# A nanobody against a molybdopterin synthase sulfur carrier subunit

The surface this nanobody covers has three parts: an exposed strand, a loop containing proline and glycine, and the ends of two helices. It belongs to the molybdopterin synthase sulfur carrier subunit from Chloroflexota. None of these binders has been made or tested, and every structure and binding effect is a computed prediction.

Target sequence: MLVKVKLFATLRKYLPGATLGTAVDFEVQEGSSLLDLFALLNIPAEEVKLTYVNGIYCDPETILNNADEVGIFPPVGGG

Starting nanobody: QVQLQESGGGVVGPGGSLRLACAFSGRTSSIKAIAWFRQTPGEERDFVAAIYLNNGARSYGDFVEGRFTITRDNAKNTVNLQMNFLKPEDTADYYCAAFIIDSLGNGYYYWGQGTQVTVSS

Modelled complex:
């Protein structure tokens, strides 16, 4: 199945084609979680602060569905 | 350094197929992914597809809509882009790129020279 992935700020380095404001279709197995997606993208989980699925904040254990729109954000602020 | 050589471009009618190949060599241990981009005159490069070399994960630009498939042939250090159901709007220069993350965690690309794909209307 394919999910639409948009990476923000410093996380864009983990996805070829993750330019400003663009999303890419990323292939995952059915039943994959957000944590599985981070692993496939080679993103350490500690570099993820916030994840949205279809505009709604979701915990990393959230199971993805086909065509879900996923936004992944790194820590912000005093960092 | 990384060397990239594209091949397989050409002229095809609408609905046709082409298979692009990207041979990569040199310091290949640093390559995280091989990607394809395309560019029409006066526009920025569009992401087409990528394959991660460590786990085989694949990604596609949204315009691909299931028409293209990226695959890897490890025996030849080659990544292929199978393009089916080609449309005139797919006409572009297609570039292979090696996506590299250096020891400091910075990402950047090495680019090939490009191969022209023309879909006649």
């Amino acid at each position: 199945m394919l999910v639409k992935v948009k990476l923000f700020a410093t996380l864009r380095k983990y996805l070829p084609g993750a330019t400003l404001g663009t999303a890419v279709d990323f292939e995952v197995q059915e039943g994959s979680s957000l944590l599985d997606l981070f692993a496939l993208l080679n993103i350490p989980a500690e570099e993820v602060k916030l994840t949205y699925v279809n505009g709604i904040y979701c915990d990393p254990e959230t199971i993805l569905n086909n065509a879900d729109e996923v936004g992944i954000f790194p820590p912000v602020g005093g960092g | 350094q990384v060397q990239l050589q594209e091949s397989g471009g050409g002229v095809v009618g609408p609905g046709g197929s082409l298979r692009l190949a990207c041979a990569f060599s040199g310091r290949t241990s640093s390559i995280k992914a091989i990607a394809w981009f395309r560019q029409t005159p006066g526009e920025e490069r569009d992401f087409v597809a990528a394959i991660y070399l460590n786990n085989g994960a694949r990604s596609y630009g949204d315009f691909v809509e299931g028409r293209f498939t990226i695959t890897r042939d490890n025996a030849k250090n080659t990544v292929n882009l199978q393009m089916n159901f080609l449309k005139p709007e797919d006409t572009a220069d297609y570039y292979c790129a090696a996506f590299i993350i250096d020891s400091l965690g910075n990402g950047y690309y090495y680019w090939g020279q490009g191969t022209q794909v023309t879909v006649s209307s």

Numbering runs sequentially along each chain and follows no antibody scheme. Each round makes one mutation in the parent sequence, the best binder up to that point.

## The strand edge and the proline loop

Round 1 changes R to N at position 58, in CDR2. The arginine pairs its backbone with that of target E27 and forms a salt bridge with the same residue. Predicted binding is far weaker, and the model finds no reliable placement for the binder. Asparagine has the same backbone groups but no charge, so losing the salt bridge is the likely cause.

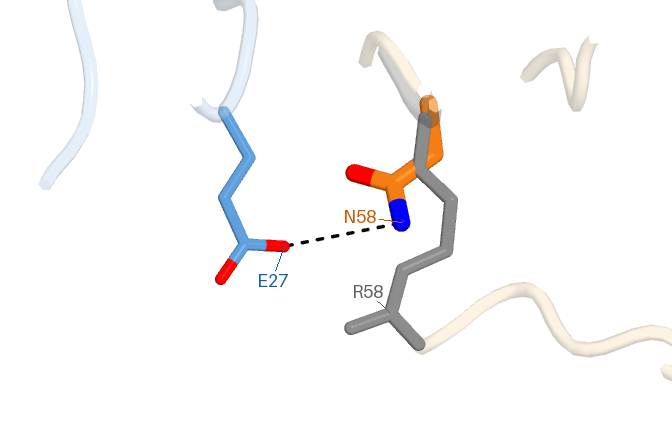
R to N at position 58 beside target E27, with the old side chain gray, the new one orange and the target blue. Dashes in these pictures mark polar contacts in a single prediction; a bond that most other predictions lack is treated as absent in the text.

Round 2 changes F to L at position 99, in CDR3, where the ring rests against target K13 and P16. Predicted affinity rises, and L99 enters the parent sequence. Leucine keeps only the P16 contact, while binder A35 now reaches P16 and binder I101 meets K13. Binder F37 and Y109 lose their contacts with the target loop. The smaller side chain may let its neighbors settle differently around the proline.

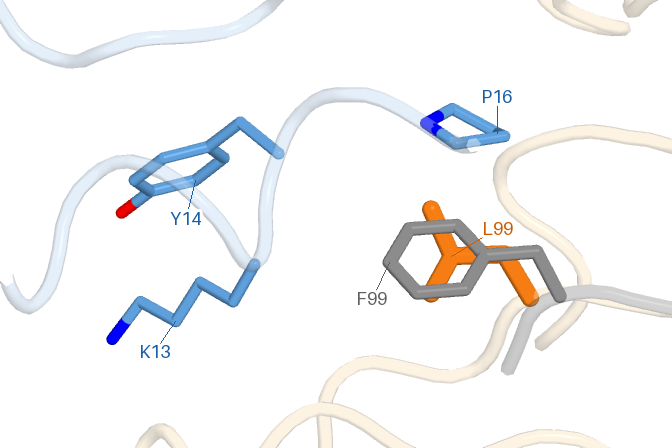
F to L at position 99, with target K13, Y14 and P16.

## Between the helices and the strand

Round 3 changes Y to H at position 52, in CDR2. The tyrosine hydrogen-bonds to the backbone of target Y14 and leans on target F26. The prediction is essentially unchanged, so Y52 stays. Histidine keeps the hydrogen bond but gives up F26, and binder A33 gains contact with target P16. A smaller polar ring can apparently do much of the same job.

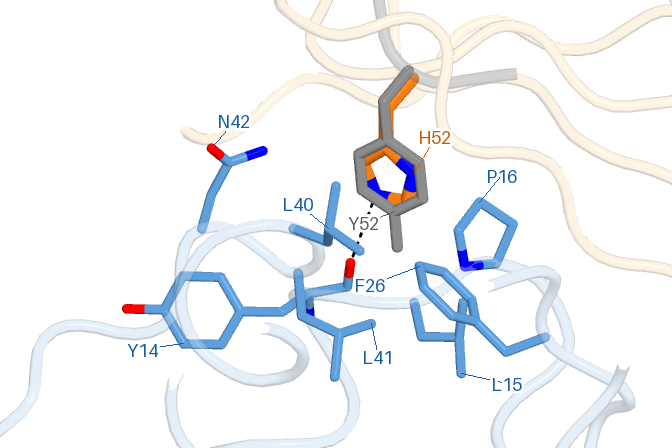
Y to H at position 52, with target Y14, P16 and F26.

Round 4 changes Y to V at position 52, again replacing the ring that links target Y14 and F26. This mutation is disfavored by the calculation. Valine only grazes target L40 and N42, and binder A35 leaves target P16. The side chain cannot form the hydrogen bond and is probably too short to reach F26.

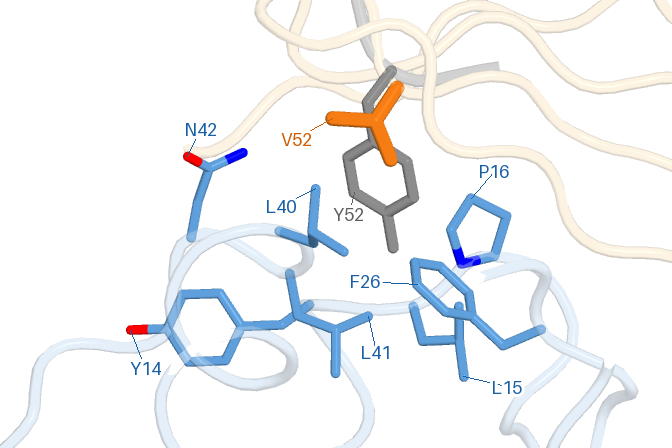
Y to V at position 52, among target Y14, F26, L40 and N42.

Round 5 changes A to L at position 57, where a CDR2 methyl group sits against target F26 and L40. Predicted affinity falls sharply, and no dependable bound arrangement emerges. Although the surroundings are hydrophobic, there is probably too little room for leucine.

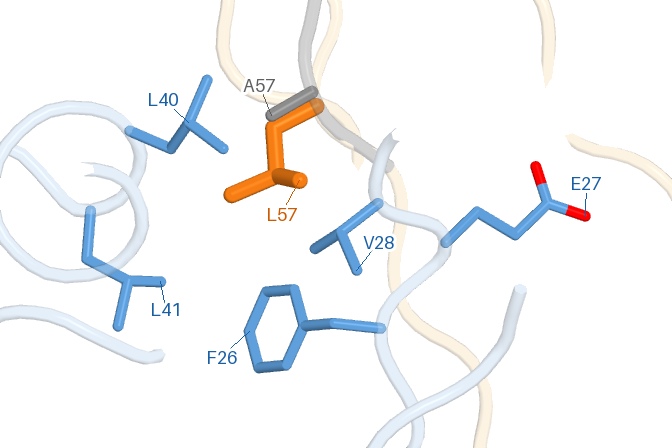
A to L at position 57, near target F26, L40 and L41.

Round 6 changes R to D at position 58, the backbone and salt-bridge partner of target E27. The variant comes out far behind in the prediction, with no convincing docked structure. Aspartate puts a negative charge beside the glutamate, likely turning attraction into repulsion.

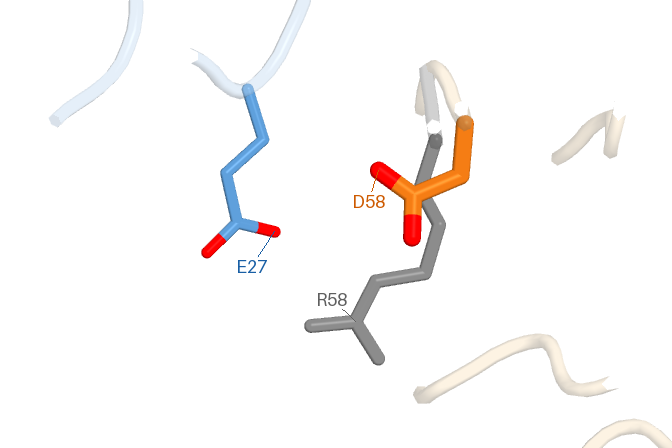
R to D at position 58, opposite target E27.

## The rim near target N42

Round 7 changes K to N at position 32, a CDR1 residue with no consistent target contact. The mutation is computed to be favorable, and N32 is carried forward. The asparagine only brushes target N42, so the contacts do not explain the gain.

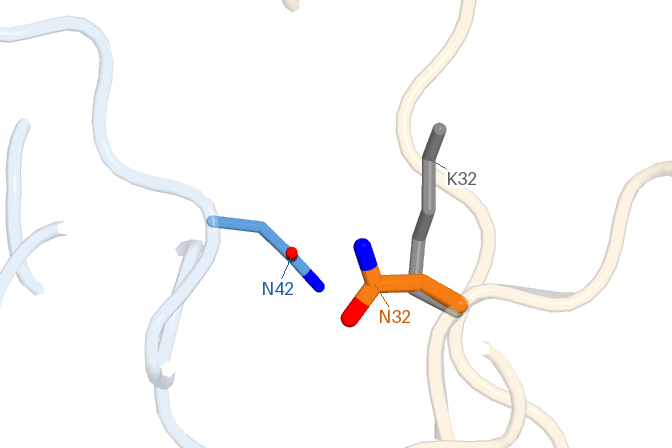
K to N at position 32, with target N42.

## The loop and the neighboring strand

Round 8 changes L to R at position 99, where leucine lies against target P16. Predicted binding is weaker. Arginine hydrogen-bonds to the backbone of target K13 but leaves P16, and binder A35 and I101 lose their contacts with P16 and K13, respectively. The polar bond seemingly fails to repay the lost nonpolar packing.

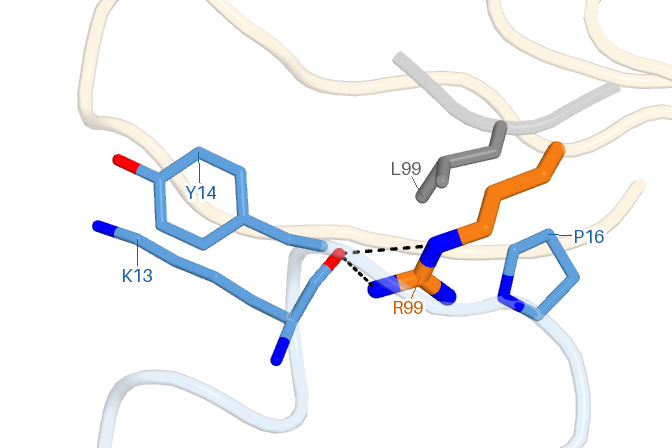
L to R at position 99, with target K13, Y14 and P16.

Round 9 changes S to D at position 59, a CDR2 serine touching target F26. The calculation strongly disfavors it and cannot place the binder with confidence. A carboxylate is costly to strip of water, and this largely hydrophobic patch probably offers little in return.

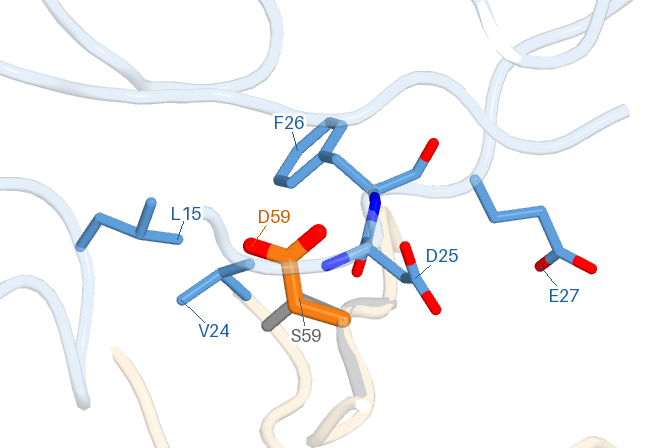
S to D at position 59, overlaid on the parent's pose near target L15, V24 and F26.

Round 10 changes A to D at position 50, a CDR2 alanine that meets target P16. The result is computed to be highly unfavorable, and the binding geometry becomes uncertain. Added charge, added bulk or both may be at fault so close to the proline ring.

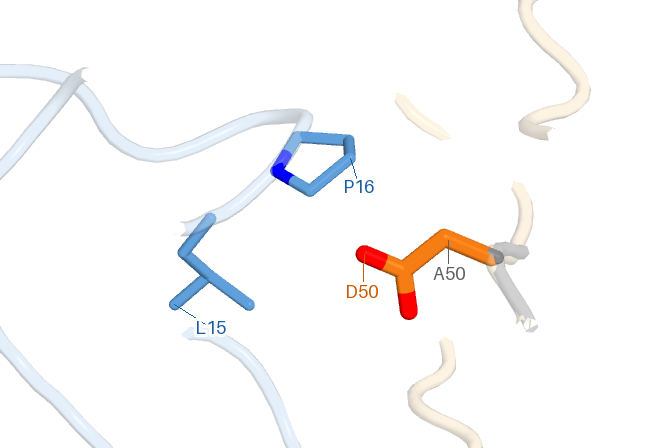
A to D at position 50, overlaid on the parent's pose beside target L15 and P16.

Round 11 changes R to N at position 58, now in a parent sequence carrying L99 and N32. The arginine still holds target E27 through both backbone and charge. Predicted affinity falls steeply. This time the model does place the binder, with the backbone pairing intact and asparagine hydrogen-bonding to E27. That suggests a neutral hydrogen bond cannot stand in for the salt bridge.

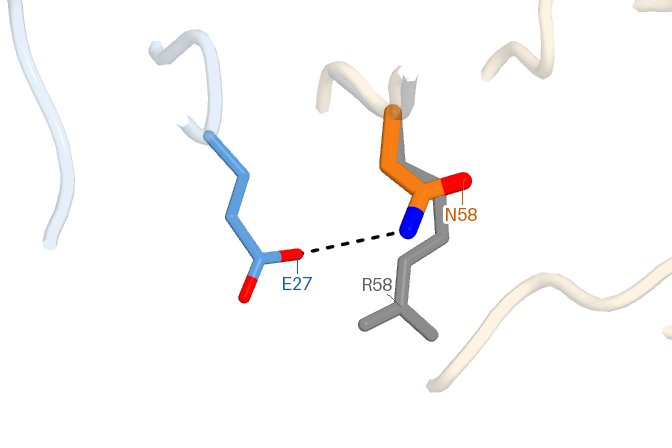
R to N at position 58, shown with target E27.

## The patch around target F26

Round 12 changes S to F at position 59, where serine contacts target F26. This variant lands far behind in the prediction. The ring spreads over target L15, P16, V24 and F26, and binder Y109 regains the loop, but binder A35, N55 and I101 lose packing contacts. The bulk may shift the binder at a cost that hydrophobic contact alone does not cover.

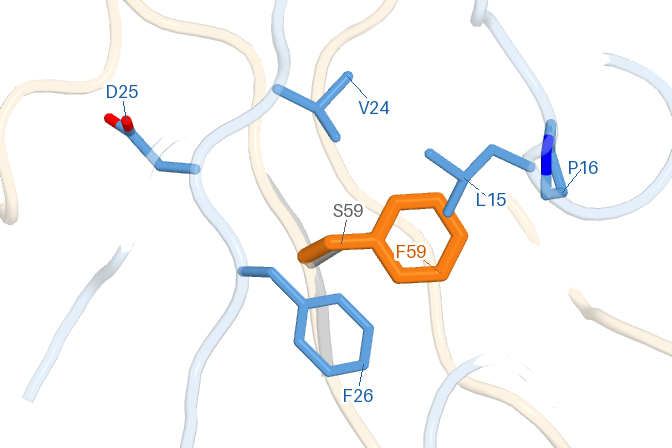
S to F at position 59, with target L15, P16, V24 and F26.

Round 13 changes Y to L at position 52. In this parent sequence, tyrosine bonds to the backbone of target Y14 and touches target F26 and L41. Predicted binding weakens. Leucine retains only F26, and although binder A33 picks up target P16, binder N55 and A57 stop packing against target L40. Since histidine is tolerated, the missing hydrogen bond is a plausible cause.

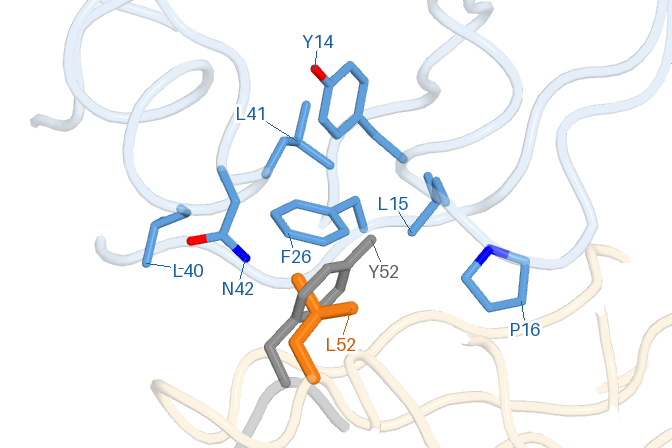
Y to L at position 52, among target Y14, F26, L40 and L41.

Round 14 changes S to Y at position 59, again replacing the serine beside target F26. The mutation is favored by the calculation, and Y59 joins the parent sequence. Its ring covers target L15, V24 and F26, and it hydrogen-bonds to the backbone of target P16. Binder F47 trades target P16 and V24 for A18, and binder A35 leaves P16. Tyrosine differs from phenylalanine only by a hydroxyl, so the hydrogen bond probably makes the bulk worthwhile.

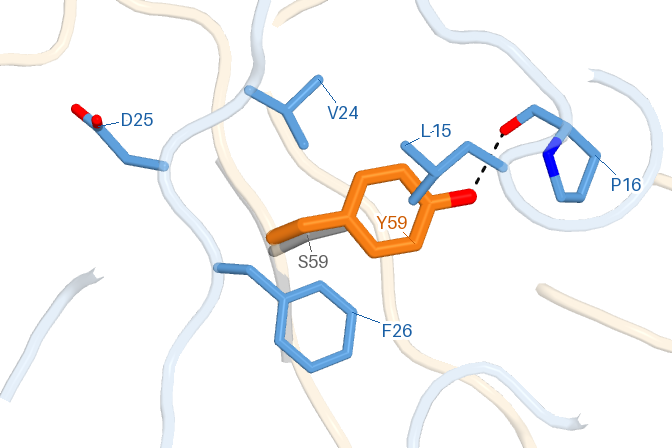
S to Y at position 59, with target L15, P16, V24 and F26.

## The helix ends

Round 15 changes N to Q at position 54, a CDR2 residue that hydrogen-bonds to target N42. Predicted affinity falls. Glutamine loses the bond and makes only glancing contact with N42. Both side chains end in an amide, so the extra methylene likely carries it out of position.

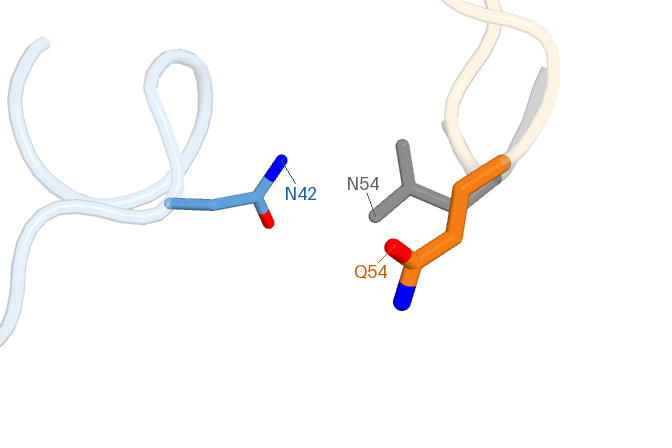
N to Q at position 54, next to target N42.

Round 16 changes I to L at position 101, in CDR3, where isoleucine now only skims target K13 and P16. The two come out about level in the prediction, and I101 is retained. Leucine sits more firmly against K13, but that contact appears to add little.

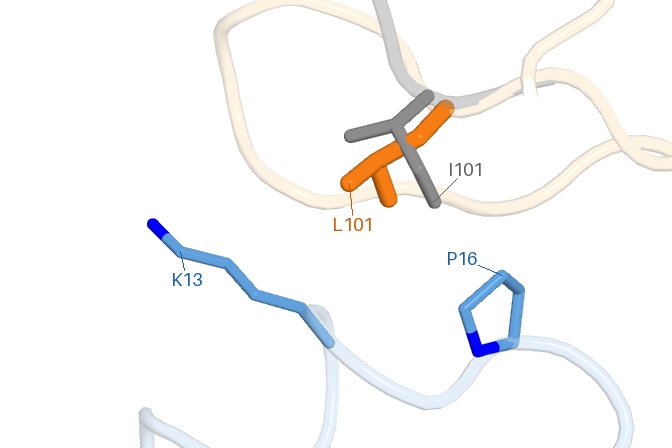
I to L at position 101, with target K13 and P16.

## The target backbone from Y14 to P16

Round 17 changes Y to W at position 59. The tyrosine covers target L15, V24 and F26 and bonds to the P16 backbone. Tryptophan comes out behind in the prediction, although it keeps all of these and adds packing against P16. Binder A35 and F47 return to P16 and F47 to V24, while binder F37 loses target G17 and F47 loses target A18. The contacts give no clear explanation, though the larger ring may fit less comfortably.

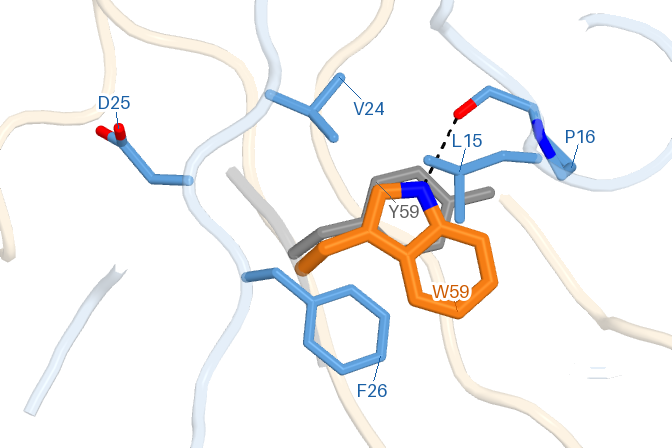
Y to W at position 59, with target L15, P16, V24 and F26.

Round 18 changes Y to S at position 52, where tyrosine spans the target's Y14 backbone, F26 and L41. Predicted binding is much weaker, and the model settles on no trustworthy complex. Serine has a hydroxyl, but presumably lacks both the reach to deliver it and the surface to pack.

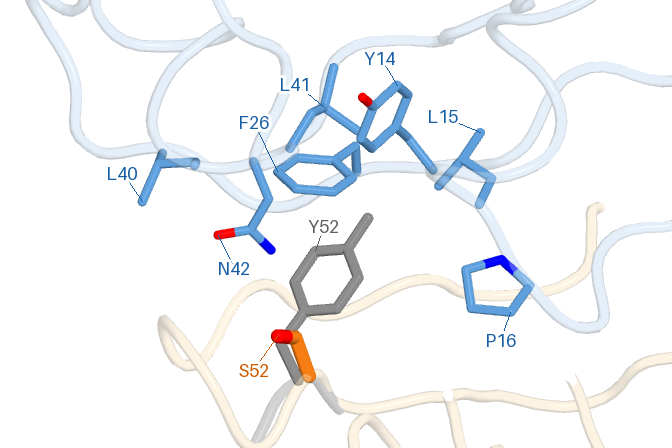
Y to S at position 52, overlaid on the parent's pose near target Y14, F26 and L41.

Round 19 changes Y to I at position 59, replacing the ring that lies on target L15, V24 and F26 and bonds to P16. The mutation is computed to be very unfavorable. Isoleucine touches all of these residues but makes no hydrogen bond. Binder F47 moves from target A18 to P16 and V24, and binder A50 gains P16. As with phenylalanine, nonpolar bulk without the backbone bond seems a poor match here.

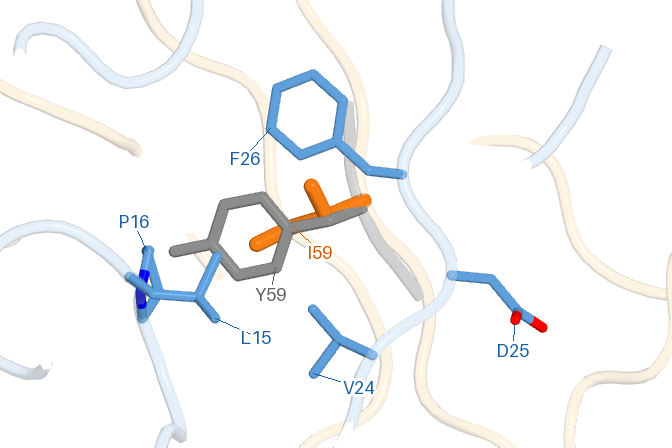
Y to I at position 59, with target L15, P16, V24 and F26.

## The whole interface

The best design carries three mutations: K to N at position 32, S to Y at position 59 and F to L at position 99. Its predicted binding is far stronger than that of the starting nanobody, and its interface is modelled with confidence.

Final sequence: QVQLQESGGGVVGPGGSLRLACAFSGRTSSINAIAWFRQTPGEERDFVAAIYLNNGARYYGDFVEGRFTITRDNAKNTVNLQMNFLKPEDTADYYCAALIIDSLGNGYYYWGQGTQVTVSS

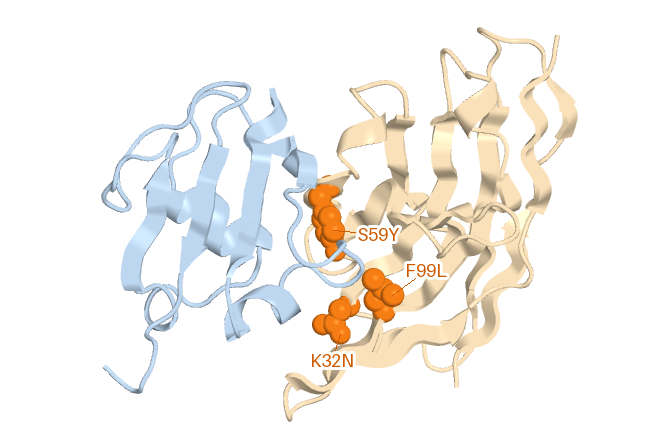
The final complex, with the target pale blue, the binder pale orange and the side chains that differ from the start as orange spheres.

The predictions favor a binder whose CDR2 carries most of the interface. Binder R58 and the adjoining framework residue Y60 pair with the target strand, and position 58 does best with a positive side chain facing target E27. Positions 52 and 59 favor rings that also hydrogen-bond to the target backbone: tyrosine or histidine at 52, and tyrosine at 59. Asparagine suits position 54, and also position 32 for reasons that remain unclear. Against target P16, position 99 favors the moderate, nonpolar bulk of leucine.

The calculations argue against aspartate at binder positions 50, 58 and 59, a neutral amide at 58, a longer amide at 54 and arginine at 99. They favor keeping the small alanines at 50 and 57, although only one alternative is tried at each. At 52 and 59, they disfavor side chains that are purely hydrophobic or too short to reach the target backbone, and at 59 even a hydrogen-bonding tryptophan trails tyrosine.